# Tuning a nanobody against tubulin-specific chaperone A

The surface this nanobody covers on Metschnikowia tubulin-specific chaperone A consists of two helical stretches and the short tail at the end of the chain. It offers a small hydrophobic patch bordered by charged side chains.

Target sequence: MMAPSHLKVHTSALERLMKERTMYLKEVEEGSKQIEEMKLREAESYEIKKQEELVRESQRAIVAVDIKLEKEKKCLSDIILDYDGAESLEAAKDVLKRYEIVFGAR

Starting nanobody: EVQLVESGGGLVQTGDSLRLSCAASGSTSGIYAMAWFRQAPGKQRELVARVITGEPTTYADFAKVRFTISRDTAKQTVYLQMSSLRPEDTAVYYCAVASLRGAYWGQGTQVTVSS

All structures and binding changes here are computed, not measured. Numbering runs sequentially along each chain and follows no antibody scheme. Each variant is built from and compared with the reference, meaning the best design so far.

## 1. I52T, E55G, R101I, G102P

In CDR2, Ile52 rests on target Val102, while Glu55 pairs with target Arg21 and touches Leu25. Binder Arg101 and Gly102 graze target Asp94.

Predicted binding deteriorates sharply versus the starting design. No reliable pose emerges, possibly because a hydrophobic contact and a salt bridge are removed together.

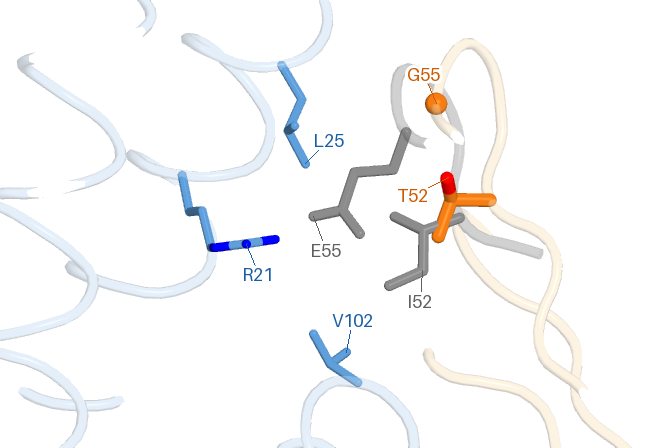
E55G and I52T on the reference pose near target Arg21, Leu25 and Val102, with old side chains gray, new ones orange and target residues blue. The close-ups each come from a single predicted structure, whose polar contacts are dashed; the discussion ignores those that don't recur across predictions.

## 2. Y32L, G54N, A96N

Binder Tyr32, in CDR1, lies against target Thr22 and Val102. Gly54 skims target Leu25 and Glu29, and Ala96 in CDR3 sits on target Ile101.

In modelled binding, this is a large step backward. The complex is uncertain, though polar asparagine may suit the hydrophobic patch poorly.

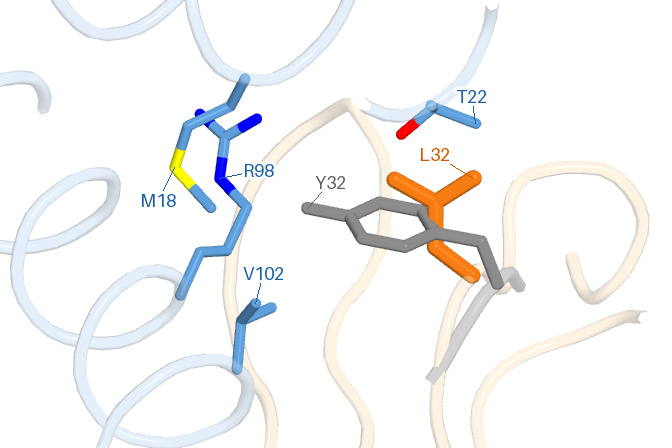
Y32L on the reference pose near target Met18, Thr22, Arg98 and Val102.

## 3. A33G, R50L, G102D

Binder Arg50, in CDR2, hydrogen-bonds to the backbone of target Ile101, Val102 and Gly104. Binder Ala33 and Gly102 make only glancing contacts.

This variant is predicted to be a far weaker binder, with no dependable pose. Arginine can satisfy exposed carbonyls at a helix end and leucine cannot, which may contribute.

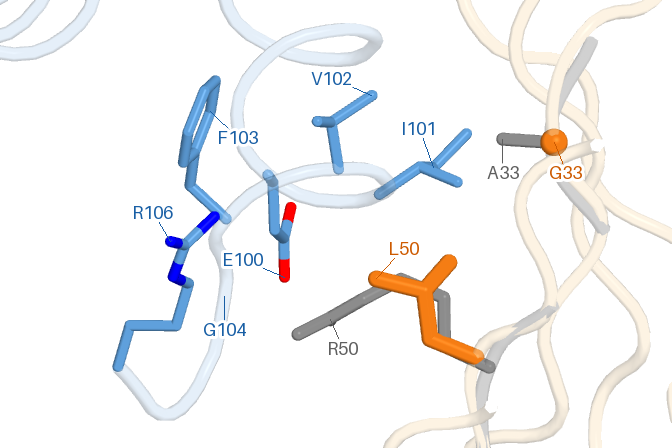
R50L and A33G on the reference pose near target Ile101, Val102 and Gly104.

## 4. R50T, E55V, A96L, A103K

Alongside binder Arg50, Glu55 and Ala96, described above, this changes Ala103, which lies against target Lys97 and Arg98 and makes a backbone hydrogen bond to Asp94.

Computed binding falls steeply, and the nanobody cannot be placed with confidence. Lost polar contacts and a lysine beside two positive residues are both plausible causes.

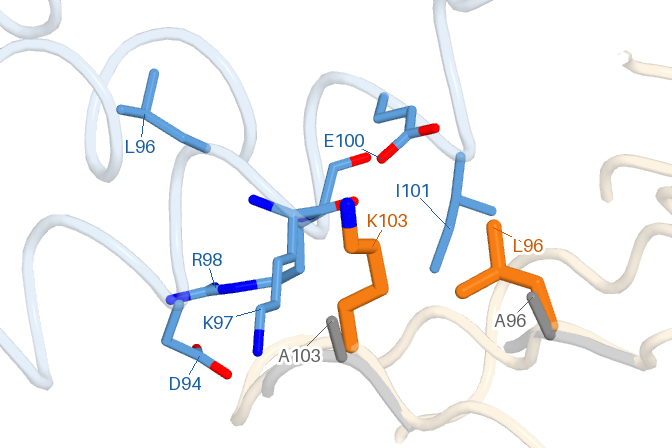
A103K and A96L on the reference pose near target Asp94, Lys97, Arg98 and Ile101.

## 5. I52V, T58E, R101S

Binder Ile52 contacts target Val102, Thr58 has no steady partner, and Arg101 brushes target Asp94.

The result is a predicted improvement and becomes the reference. Glu58 forms a salt bridge with target Arg106, Val52 touches the target only lightly, and Ser101 has no lasting contact. Framework Arg45 and Trp105 lose their contacts with target Glu100. The new charge pair is the likeliest benefit, although it is not tested alone.

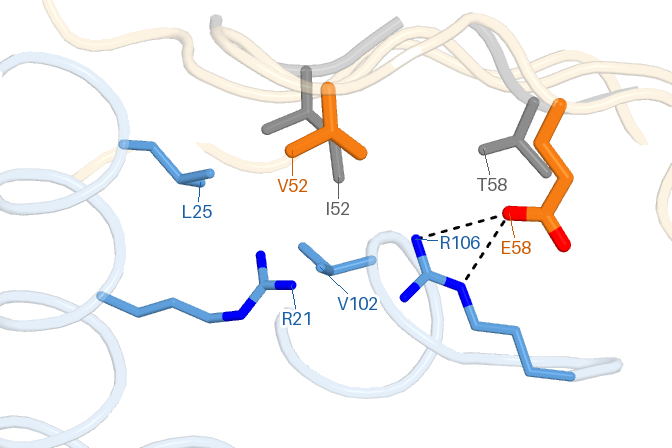
I52V and T58E with target Arg21, Leu25, Val102 and Arg106.

## 6. T53F

Thr53, in CDR2, just reaches target Leu25 and Glu29.

The T53F variant is predicted to bind far more strongly and is carried forward. Phe53 itself only grazes Leu25, but binder Leu100 now settles against target Lys19. The benefit may therefore be indirect, through a shift in how the loops sit.

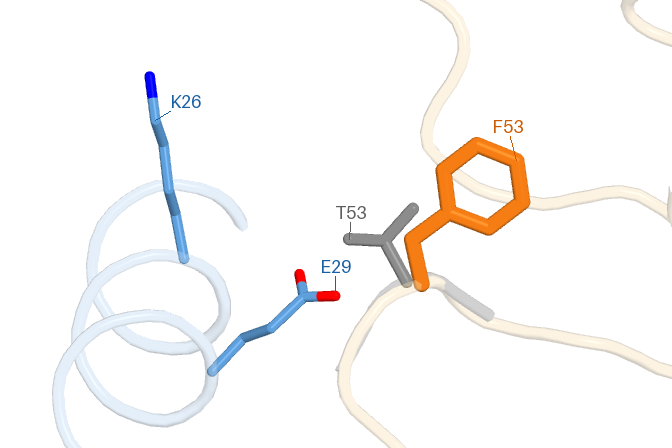
T53F with target Lys26 and Glu29.

## 7. V97L

Val97, in CDR3, makes marginal contact with target Ile101.

Modelled binding deteriorates greatly versus the reference. Leu97 makes the same marginal contact, so the interface offers no clear explanation.

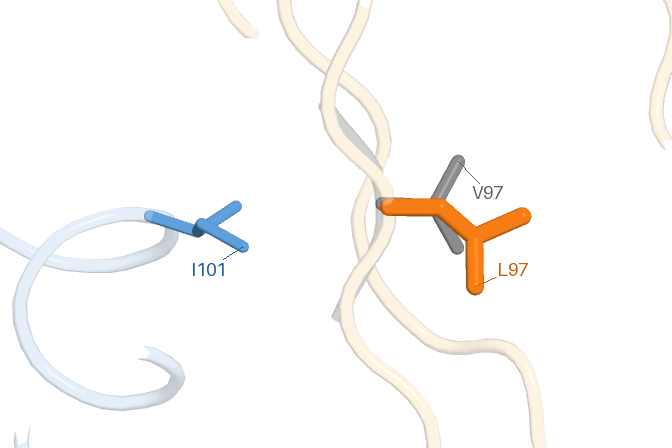
V97L with target Ile101.

## 8. A96S, S99Q, Y104F

In CDR3, Ala96 rests on target Ile101, Ser99 skims target Arg98, and Tyr104 has no steady partner.

For predicted binding, this is a major setback. The new residues keep similar contacts, and binder Leu100 gains one with target Thr22. However, Glu55 loses a salt bridge that it makes with target Arg106 in the reference, which may explain part of the drop.

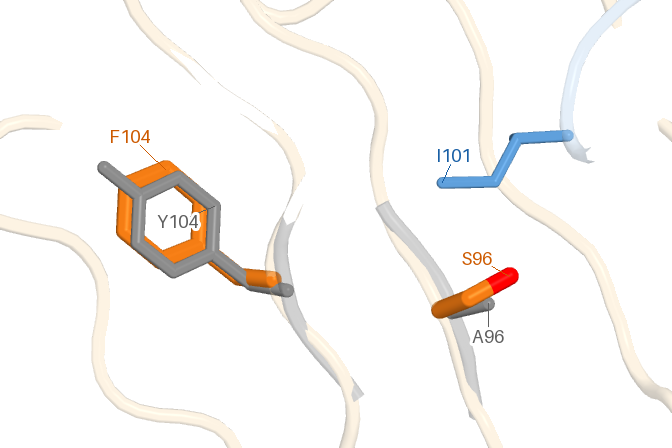
A96S and Y104F with target Ile101.

## 9. Y32E, R50M, V52E, G102V

Binder Tyr32, Arg50 and Val52 all press on target Val102 in the current reference. Binder Gly102 brushes target Asp94 and Arg98.

This variant is expected to bind much more weakly and has no trustworthy pose. Two carboxylates near a hydrophobic patch are probably costly, and methionine cannot replace arginine's hydrogen bonds.

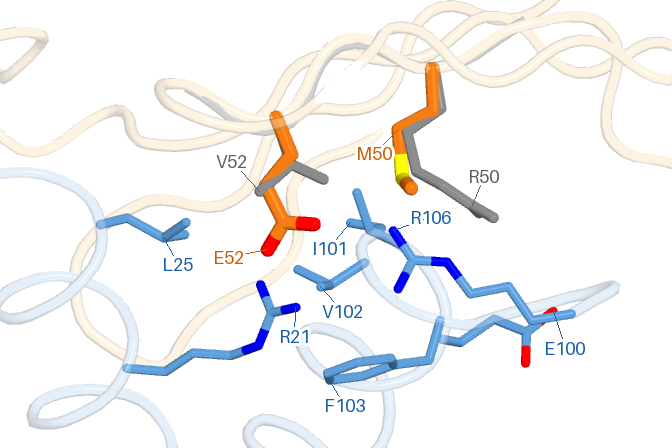
R50M and V52E on the reference pose near target Arg21, Leu25, Ile101 and Val102.

## 10. G54L, V97L, L100I

Binder Gly54 and Val97 touch the target lightly. Leu100 leans on target Lys19 and makes a backbone hydrogen bond to Arg98.

Computed binding drops far below the reference. Without a reliable pose, the loss cannot be traced to particular contacts.

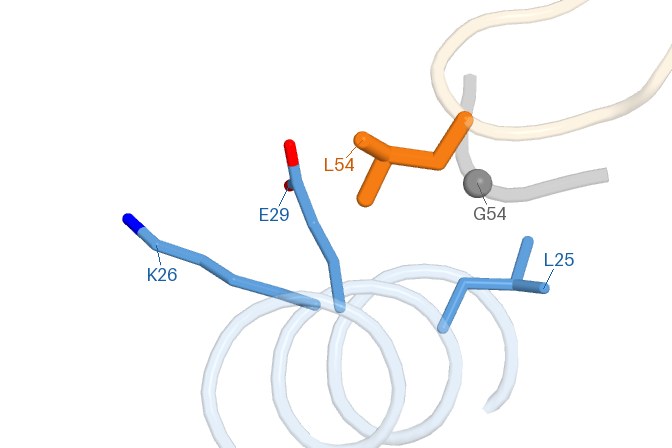
G54L with target Leu25, Lys26 and Glu29.

## 11. L100I

Here only binder Leu100, the partner of target Lys19 and Arg98, changes.

In predicted binding, L100I is a large step backward. Ile100 keeps the backbone hydrogen bond but loses Lys19. Branching closer to the backbone may limit its reach in this setting.

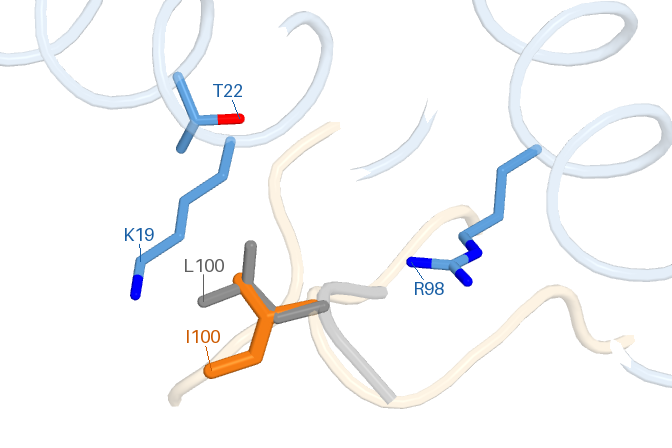
L100I with target Lys19, Thr22 and Arg98.

## 12. F53T, T57P, L100I

Binder Phe53 grazes target Leu25, Thr57 in CDR2 has no steady contact, and Leu100 meets target Lys19 and Arg98.

This variant is modelled as a far weaker binder. Thr53 skims target Leu25 and Glu29, Pro57 finds no partner, and Ile100 again misses Lys19. Undoing T53F and losing that contact probably both hurt.

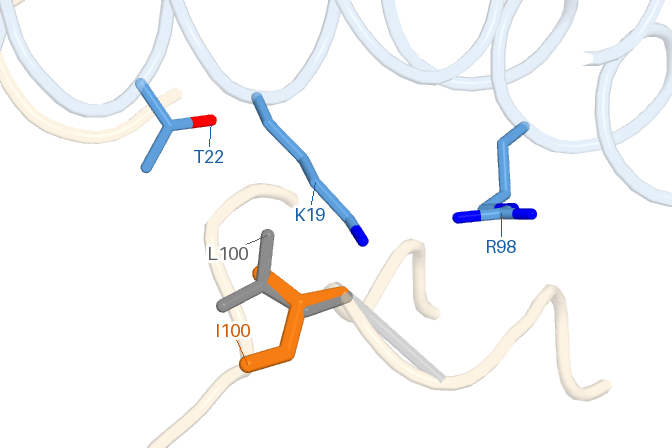
L100I beside target Lys19, Thr22 and Arg98.

## 13. R50L, G54F, E58D, V97I

Binder Arg50 holds the target backbone, Glu58 pairs with target Arg106, and Gly54 and Val97 make light contacts.

Predicted binding deteriorates heavily, leaving no credible pose. Losing Arg50 is again a suspect, and the shorter aspartate may struggle to reach Arg106.

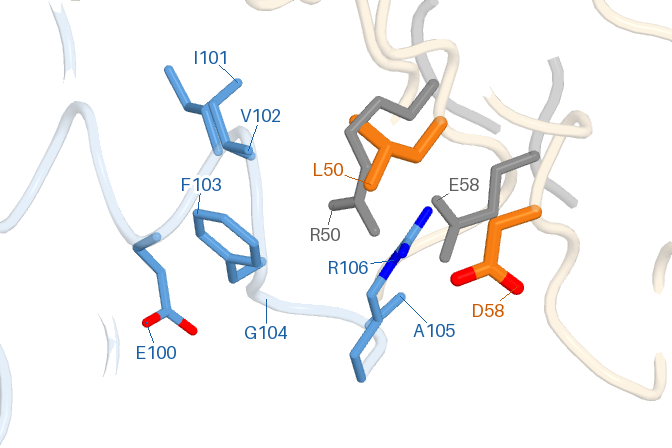
R50L and E58D with target Ile101, Val102, Gly104 and Arg106.

## 14. G54L

Binder Gly54 sits just within reach of target Leu25 and Glu29.

Alone, G54L is a severe loss in computed binding, and the pose is unresolved. Glycine allows backbone angles that leucine disfavors, so this version of the loop may accommodate the swap poorly.

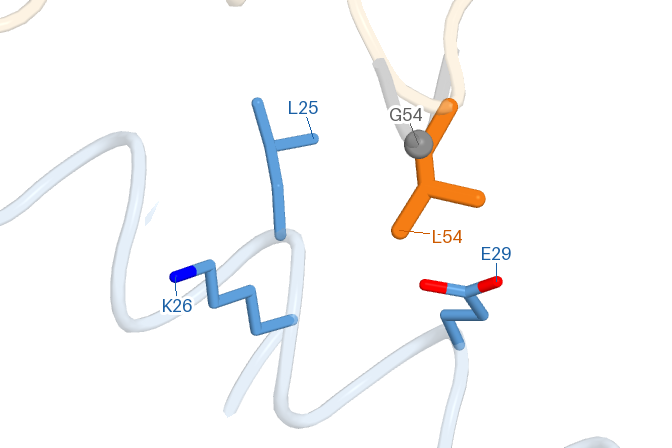
G54L beside target Leu25, Lys26 and Glu29.

## 15. Y32M, A33E, R50T, E58G

Binder Tyr32 covers target Met18, Thr22 and Val102, and Ala33 skims target Ile101 and Val102. Arg50 and Glu58 hold the target's helix end and tail.

This variant is predicted to bind far more weakly. No convincing complex forms, plausibly because polar anchors vanish while a charge arrives beside the hydrophobic patch.

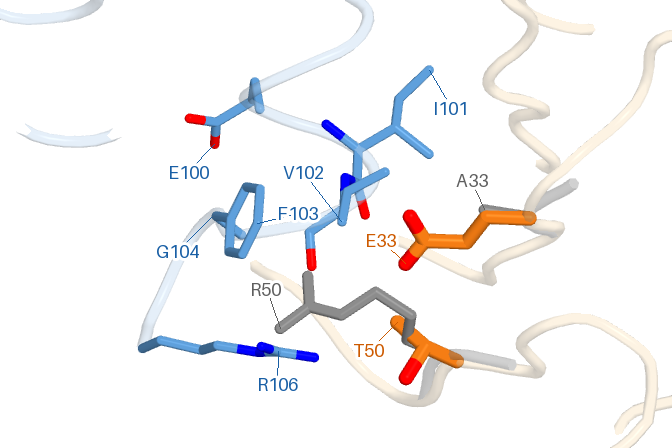
R50T and A33E on the reference pose near target Ile101, Val102, Gly104 and Arg106.

## 16. G54L, T57P, V97L, L100I

Binder Gly54 grazes target Leu25 and Glu29, Thr57 has no steady partner, Val97 brushes target Ile101, and Leu100 meets target Lys19 and Arg98.

Predicted binding improves over the reference, and all four mutations are kept. Leu54 nestles against target Leu25, Lys26 and Glu29, while Ile100 retains both Lys19 and Arg98. Leu97 still only brushes target Ile101, and Pro57 has no steady contact. Elsewhere, binder Tyr32 trades target Val102 for Lys19, Ala33 closes onto Val102, and Phe53 reaches target Thr22.

Only T57P separates this from variant 10, so proline makes the difference in this background, perhaps by shaping CDR2 so that Leu54 fits. It brings no such rescue in variant 12.

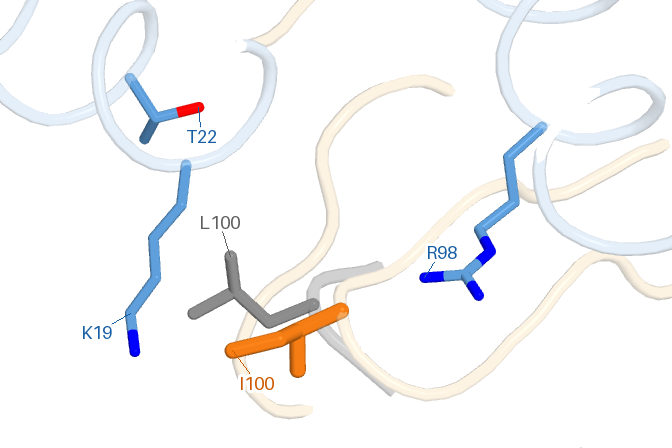
L100I near target Lys19, Thr22 and Arg98.

## What this target wants

Variant 16 is the best design overall, with a confidently modelled interface and far better predicted binding than the start. It carries I52V, T53F, G54L, T57P, T58E, V97L, L100I and R101S.

Final nanobody: EVQLVESGGGLVQTGDSLRLSCAASGSTSGIYAMAWFRQAPGKQRELVARVVFLEPPEYADFAKVRFTISRDTAKQTVYLQMSSLRPEDTAVYYCALASISGAYWGQGTQVTVSS

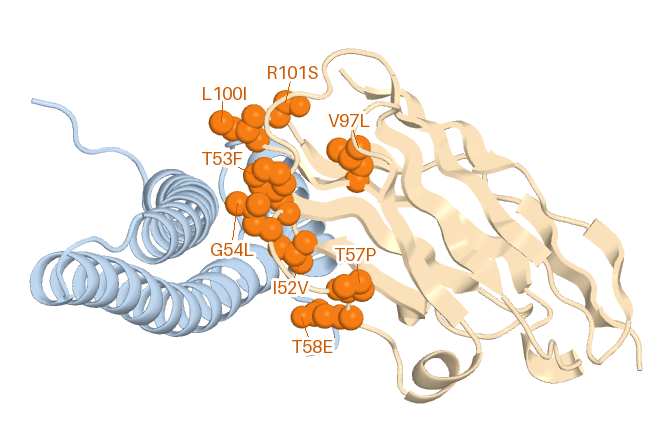
The final complex, with the target pale blue, the binder pale orange and side chains that differ from the start as orange spheres.

The predictions favor nonpolar cover for the hydrophobic patch: binder Ala96, Ala98 and Trp105 on target Ile101, and binder Ala33 and Val52 on target Val102. Around it, they favor Arg50 donating hydrogen bonds to the target backbone, with Glu55 and Glu58 meeting the positive charges of target Arg21 and Arg106. On the other helix, the larger binder residues Tyr32, Phe53, Leu54 and Ile100 cover the face from target Met18 to Glu29. Phe53 has the clearest single-mutation support.

The predictions disfavor variants that replace Arg50 or Tyr32 or add charge beside the hydrophobic patch, although those changes always come with others. They also disfavor G54L, V97L and L100I taken singly or as a trio, and favor that trio only when Pro57 joins it.